Researcher: How can a small helical binder grip a surface where charged side chains crowd around oily patches of methionine and phenylalanine? The target is a trigger factor C-terminal domain-containing protein from Coriobacteriia.

Target: MIDESTWRAYVASYDIEVPEESVAREYEMVRADMKHRMMYAQMSGGETHVFPDQELAEMEDELREAAAFEAKEPLVLRDLTKKLDVTVAPEELLAEAEAMAKRQGTTVGEIKRFFGDDLAFLERDVRENKIREWACEQ

Starting minibinder: MISREYRRRYLEQRRALRRYARYFREVARAKGMTRDELKSLIRLMFGDYGFDDDEIEYYVDKVLRRR

Here is the predicted structure of the unmutated complex.
């Protein structure tokens, strides 16, 4: 359905200005999250000694690539939302809730407990999925 | 030492969690969810990712902070 590699390529090639500050903010966030994960894994794993700053330096390119994508993706989605005028029907919300319930081994009733009986809180997710599917077909 | 495979998997998991974090914040605010209710939602949605309590607390803090 959605091929992540194809979607990432679409975003990378999209002609839209990405504020440099947004990329810098995303870089600091992904670096901090990764550092927290490394420190947590060290505490949980027992014997593995992790030197977070050294390990983070070894993955600098990966962190910068992630930051660039995370800064750009929401801008692309917002722009496409304006251009494509995608609508979401109630039956599409229910279909997504059913798919979520199957993936998570739970019920639609449990999904509705969190996302509303009309599933209104899933609308943005379903709309963005439809946009990404459209993009992957281009 | 973190392998290339571990780094890739973590970044993918982070992306998934961040994508849903927007919805968690919106839902929590709209419904007046308590912190414990938000943790229950995260456990429901990401239980098979293997996050333990400390990691869930970290991401709950990120969701609840101003953004």
């Amino acid at each position: 359905m959605i091929d992540e590699s194809t979607w990432r390529a679409y975003v990378a090639s999209y002609d839209i200005e990405v504020p440099e500050e947004s990329v810098a903010r995303e870089y600091e966030m992904v670096r901090a999250d990764m550092k927290h994960r490394m420190m947590y894994a060290q505490m949980s794993g027992g014997e593995t000694h992790v030197f977070p700053d050294q390990e983070l330096a070894e993955m600098e390119d990966e962190l910068r690539e992630a930051a660039a994508f995370e800064a750009k993706e929401p801008l692309v989605l917002r722009d496409l939302t304006k251009k494509l005028d995608v609508t979401v029907a109630p039956e599409e919300l229910l279909a997504e809730a059913e798919a979520m319930a199957k993936r998570q081994g739970t019920t639609v009733g449990e999904i509705k407990r969190f996302f509303g009986d009309d599933l209104a809180f899933l609308e943005r997710d379903v709309r963005e999925n439809k946009i990404r599917e459209w993009a992957c077909e281009q | 030492m973190i392998s290339r495979e571990y780094r890739r998997r973590y970044l993918e998991q982070r992306r998934a969690l961040r994508r849903y974090a927007r919805y968690f914040r919106e839902v929590a605010r709209a419904k007046g969810m308590t912190r414990d209710e938000l943790k229950s939602l995260i456990r429901l949605m990401f239980g098979d990712y293997g996050f333990d309590d400390d990691e869930i607390e970290y991401y709950v803090d990120k969701v609840l902070r101003r953004r």

Modeller: It has to pair charges while covering those patches. Every structure and outcome here is computed, and none is measured.

Researcher: What happens with the binder mutations R15->Y and K31->R?

Modeller: Predicted stability is about the same, so neither is kept. In helix 1, R15 forms salt bridges with target E4 and E73. Tyrosine instead packs on target F69, E70 and E73 and hydrogen-bonds to E73, which may compensate. Either residue at 31 bonds to the target's R113 backbone.

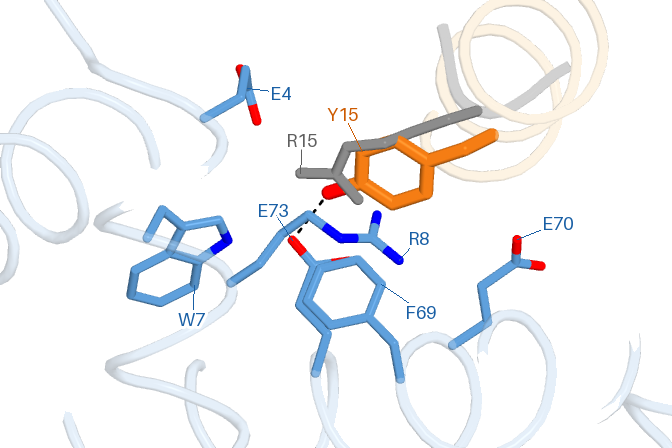
R15->Y near target E4, F69, E70 and E73, with the old side chain gray, the new orange and target residues blue. Throughout, dashed lines are the polar contacts of just the one model drawn; some don't hold up in repeat predictions, and the text doesn't count them.

Researcher: And Y6->F with E26->K?

Modeller: Expected affinity barely moves, and the starting design stays. Position 6 trades a hydrogen bond to target R37 for packing on R37 and A41. Binder position 26 trades a salt bridge with target R124 for packing on F121.

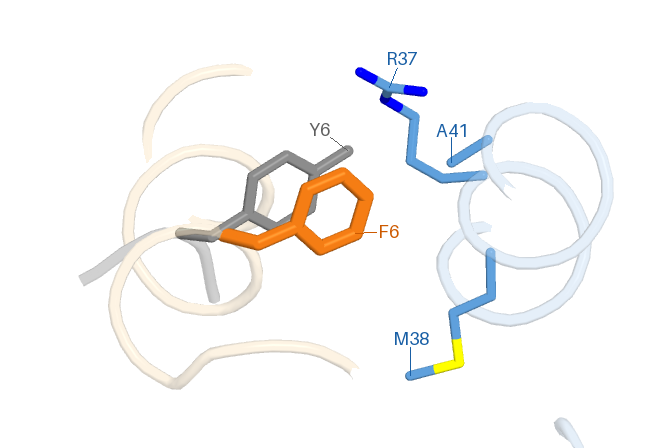
Y6->F beside target R37, M38 and A41.

Researcher: What about R18->K?

Modeller: It is predicted to stabilize the complex, making this the best design so far. Lysine keeps arginine's salt bridges from helix 1 to target E26 and E70. Binder R14, R19 and Y20 gain polar contacts with target E70, E128 and D125, respectively, although other contacts go. The smaller cation may let its neighbours settle better.

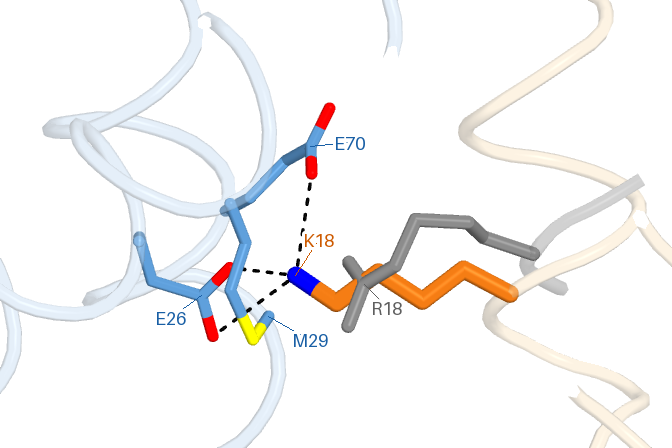
R18->K with target E26, M29 and E70.

Researcher: Suppose we add M45->L and Y58->G.

Modeller: Affinity is expected to fall, so both are dropped. Leucine in helix 2 still packs on target M100 and F115. Glycine in helix 3 loses tyrosine's hydrogen bond to target D33 and its packing on D33 and H36. That seems the likelier cause, though the mutations are not separated.

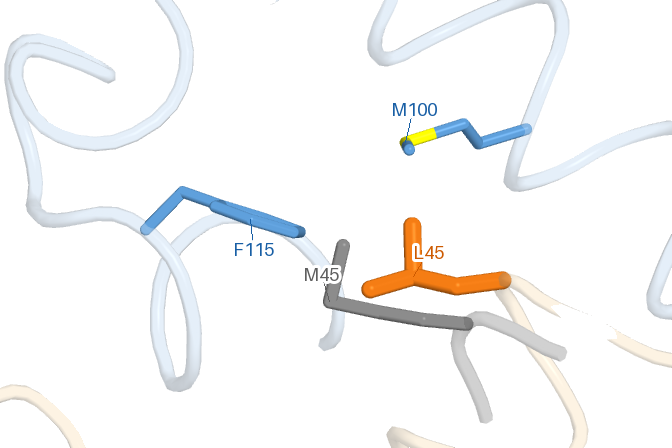
M45->L against target M100 and F115.

Researcher: How do Y20->H and D48->N fare?

Modeller: They leave predicted stability essentially unchanged and are not retained. Histidine gives up tyrosine's hydrogen bond and packing with target D125, while either residue at 48 only grazes target Q104. A new salt bridge from binder D52 to target R37 may offset the loss.

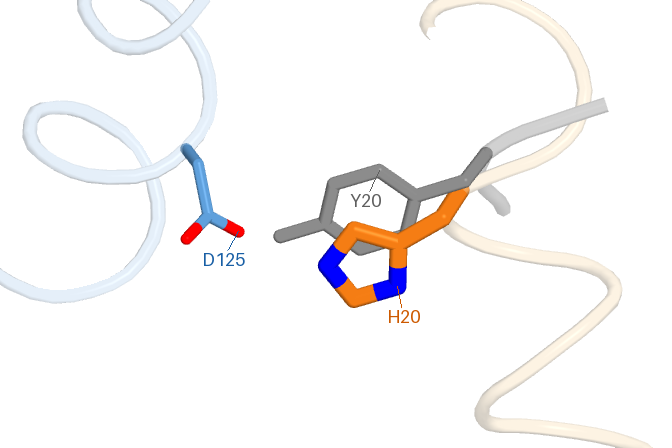
Y20->H beside target D125.

Researcher: And L11->F with Y58->Q?

Modeller: This mutant is predicted to destabilize the complex and is set aside. In helix 1, phenylalanine extends leucine's packing on target M34 and A66 to V30, E62 and L63. Glutamine rests on target Y40, abandoning D33 and H36. Crowding at 11 or the lost ring at 58 could be responsible.

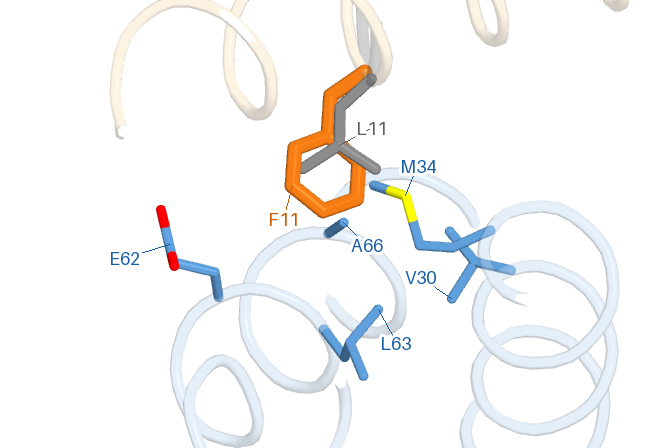
L11->F among target V30, M34, E62, L63 and A66.

Researcher: What do K18->I and Y58->A do?

Modeller: They are expected to reduce affinity sharply, and neither stays. Isoleucine cannot pair with target E26 and E70, and binder R14 also loses its bridge to E70. Alanine makes no lasting target contact. Two anchors disappear together, so neither mutation can take all the blame.

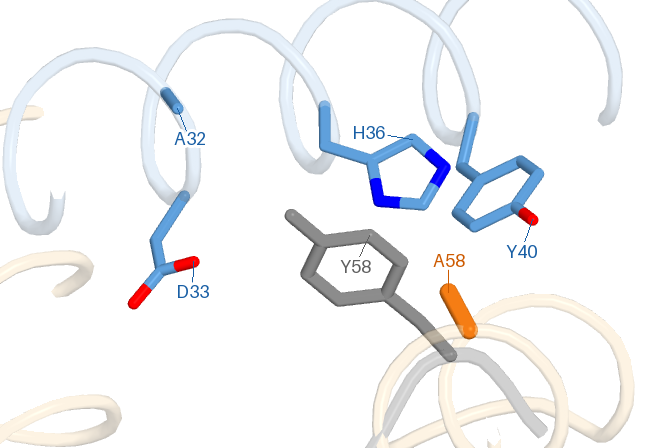
Y58->A near target D33, H36 and Y40.

Researcher: How about R43->E with D54->S?

Modeller: The pair is predicted to destabilize the complex and is discarded. Position 43, in helix 2, hardly reaches target Q104 with either charge. Serine in helix 3 loses most of aspartate's packing on target Y40, and binder Y6 loses its bond to R37. These losses may outweigh the contacts gained elsewhere.

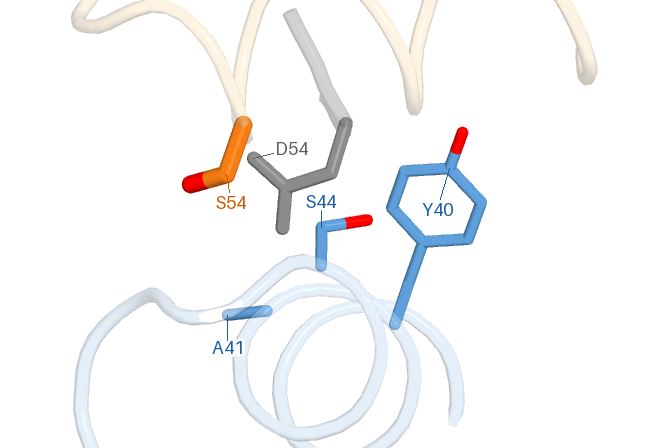
D54->S near target Y40, A41 and S44.

Researcher: What follows from Y23->I and F51->L?

Modeller: Expected affinity is enhanced, and both enter the best design so far. In helix 1, tyrosine was only brushing target F121, whereas isoleucine packs on F115 and D125. A compact hydrophobic side chain plausibly suits this patch. Loop position 51 has no persistent target contact either way, but could contribute through the fold.

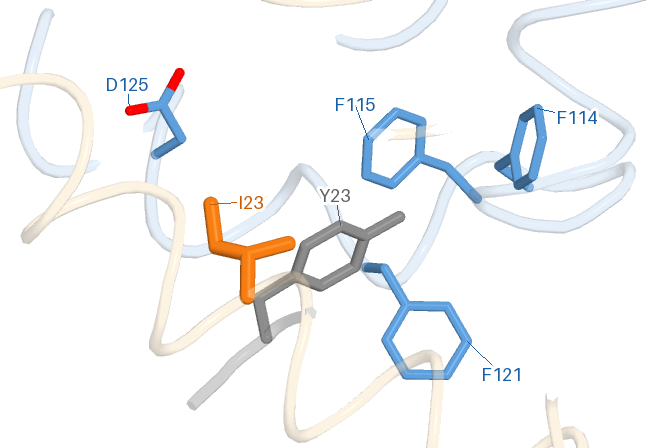
Y23->I with target F114, F115, F121 and D125.

Researcher: And R15->Q with E55->R?

Modeller: Strong destabilization is predicted, so neither is adopted. Glutamine hydrogen-bonds to target R8 but forfeits the bridges to E4 and E73, which binder R19 takes up while leaving D125. In helix 3, the new R55 puts positive charge beside target R37. Both mutations plausibly worsen the charge match.

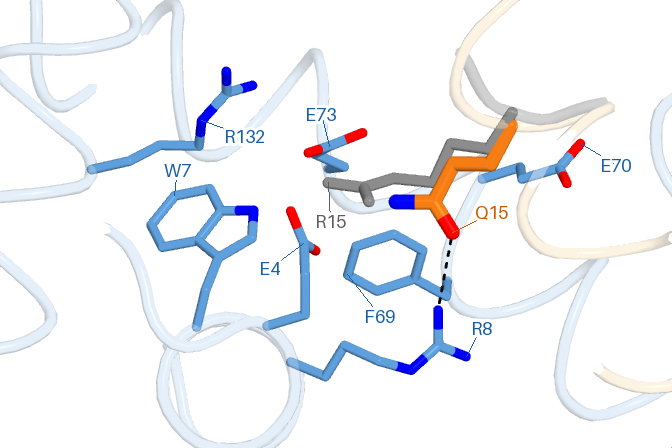
R15->Q near target E4, R8, F69 and E73.

Researcher: What about the binder's E26->R alone?

Modeller: It is about neutral for predicted affinity and is not kept. Both side chains pack on target F121. As with lysine earlier, charge seems to matter little here.

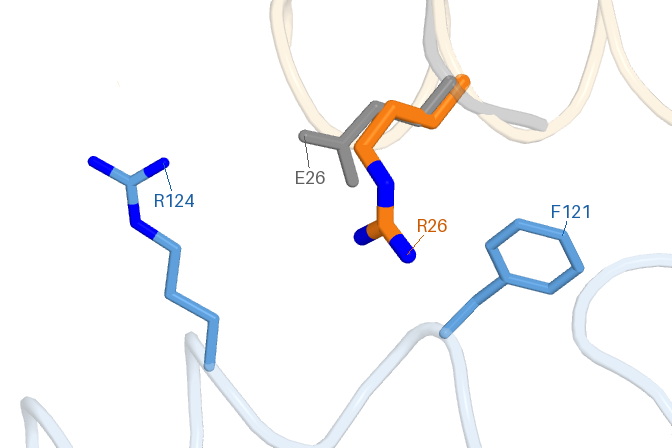
E26->R beside target F121 and R124.

Researcher: And R15->D?

Modeller: This is expected to reduce affinity greatly, so arginine stays. Its salt bridges and packing on target F69 vanish, leaving a carboxylate facing target E4, E70 and E73. Repulsion from that acidic cluster is the likely reason.

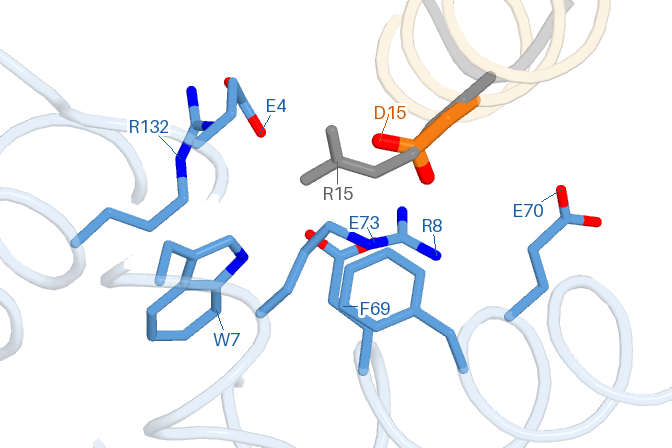
R15->D facing target E4, E70 and E73.

Researcher: How does R15->F do alongside G47->Q?

Modeller: The mutant is predicted to destabilize the complex and is left behind. Phenylalanine packs on target F69, E70 and E73, but offers neither arginine's charge nor tyrosine's hydroxyl, suggesting that these acids need a polar partner. Glutamine in helix 2 bonds to the target's Q104 backbone and packs on that residue; its own effect is not isolated.

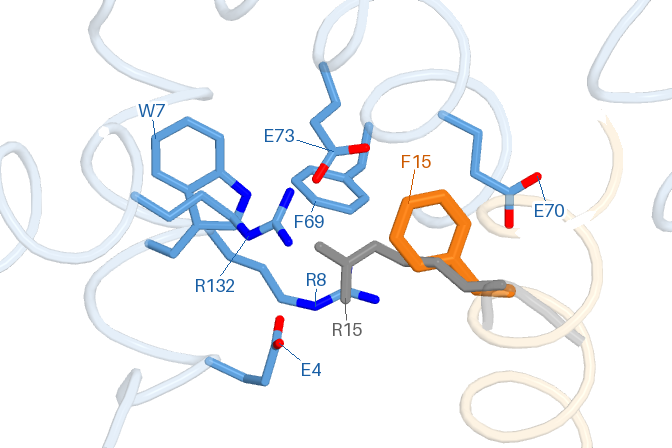
R15->F against target F69, E70 and E73.

Researcher: What does Y58->H do?

Modeller: Predicted stability holds roughly level, and tyrosine remains. Histidine loses target D33 but still packs on H36, while binder Y20 gains contacts with M100 and D125. Since glycine, alanine and glutamine all lost H36, a ring against it may matter more than the hydrogen bond.

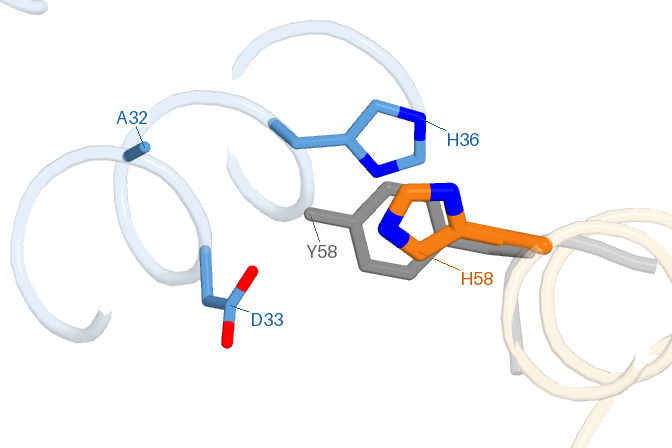
Y58->H beside target D33 and H36.

Researcher: And R22->Q with S40->R?

Modeller: Together they are expected to enhance affinity, and both join the best design so far. In helix 1, R22 lay against the like-charged target R124, whereas glutamine hydrogen-bonds to it. In helix 2, serine skimmed target F114 and arginine finds no stable contact. Relieved repulsion is the likelier explanation, though neither mutation appears alone.

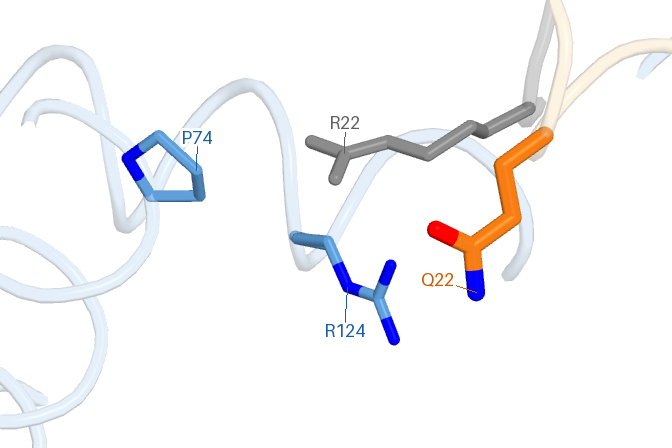
R22->Q near target P74 and R124.

Researcher: What happens with L11->Y?

Modeller: Predicted affinity is reduced, so leucine stays. Tyrosine reaches beyond target M34 to V30, E62, L63 and A66, hydrogen-bonding to E62. However, binder R4 loses its bridge to E62, and binder G47 and D48 lose their bonds to Q104. The bulkier ring may shift the binder's seating.

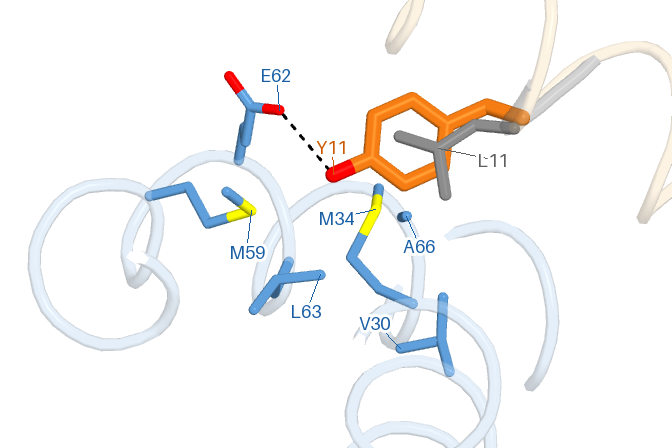
L11->Y among target V30, M34, E62, L63 and A66.

Researcher: And F46->L?

Modeller: It is predicted to destabilize the complex severely and is not carried forward. Direct contacts do not explain this, since phenylalanine in helix 2 scarcely meets target Q104 and leucine holds no contact. Binder Y20 and F24 lose their packing on target M100 and F115, so F46 may brace the binder from within.

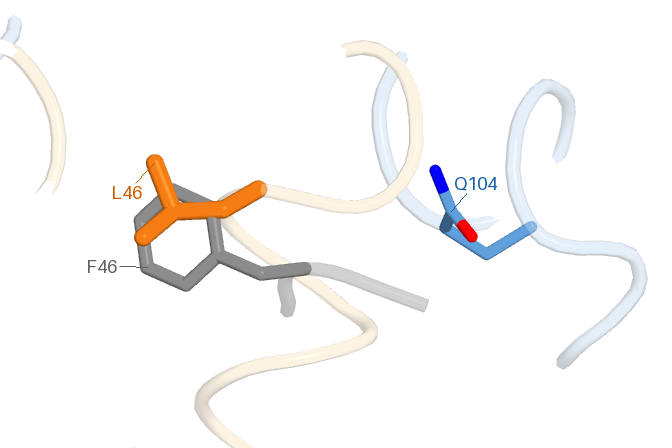
F46->L near target Q104.

Researcher: What about Y10->F together with L11->Y?

Modeller: Expected affinity is little changed, and neither is kept. Phenylalanine loses the hydrogen bond to the target's D33 backbone, retains packing on D33, M34 and R37, and adds V30. Y11 makes the same contacts as it did alone. Removing the neighbouring hydroxyl seems to offset its cost, perhaps by letting the rings fit together.

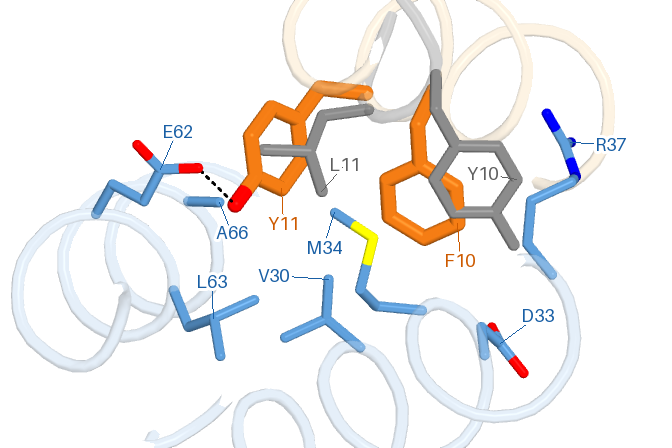
Y10->F and L11->Y with target V30, D33, M34, R37 and E62.

Researcher: Which design comes out best overall?

Modeller: The one carrying R18->K, R22->Q, Y23->I, S40->R and F51->L. It is predicted to form a far more stable complex than the start, with a confidently modelled interface.

Final design: MISREYRRRYLEQRRALKRYAQIFREVARAKGMTRDELKRLIRLMFGDYGLDDDEIEYYVDKVLRRR

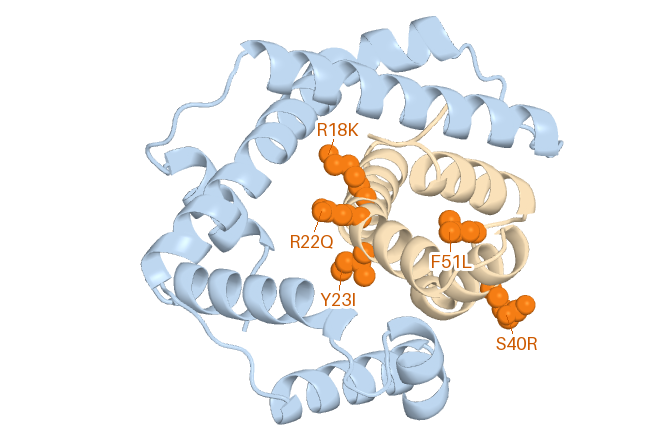
The whole final complex, with the target pale blue, the binder pale orange and side chains that differ from the start as orange spheres.

Researcher: So what does this target want from a binder?

Modeller: The predictions favor positive charge along helix 1 where it faces acids: binder R14 at target D33 and E70, R15 at E4 and E73, and K18 at E26 and E70. Tyrosine appears tolerable at 15. Facing target R124, they favor a neutral polar residue at 22, while binder position 26 accepts either charge.

Hydrophobic binder residues I23, V27, L41, L44 and M45 cover the target patch around M100, F114, F115 and F121, with F46 apparently supporting them. Binder Y10 and L11 cover target M34, and a ring at 58 sits against H36.

The predictions argue against an acid at 15, leucine at 46 and tyrosine alone at 11. Less certainly, because these came in pairs, they also disfavor removing the charge at 18, losing the ring at 58, or placing arginine at 55 beside target R37.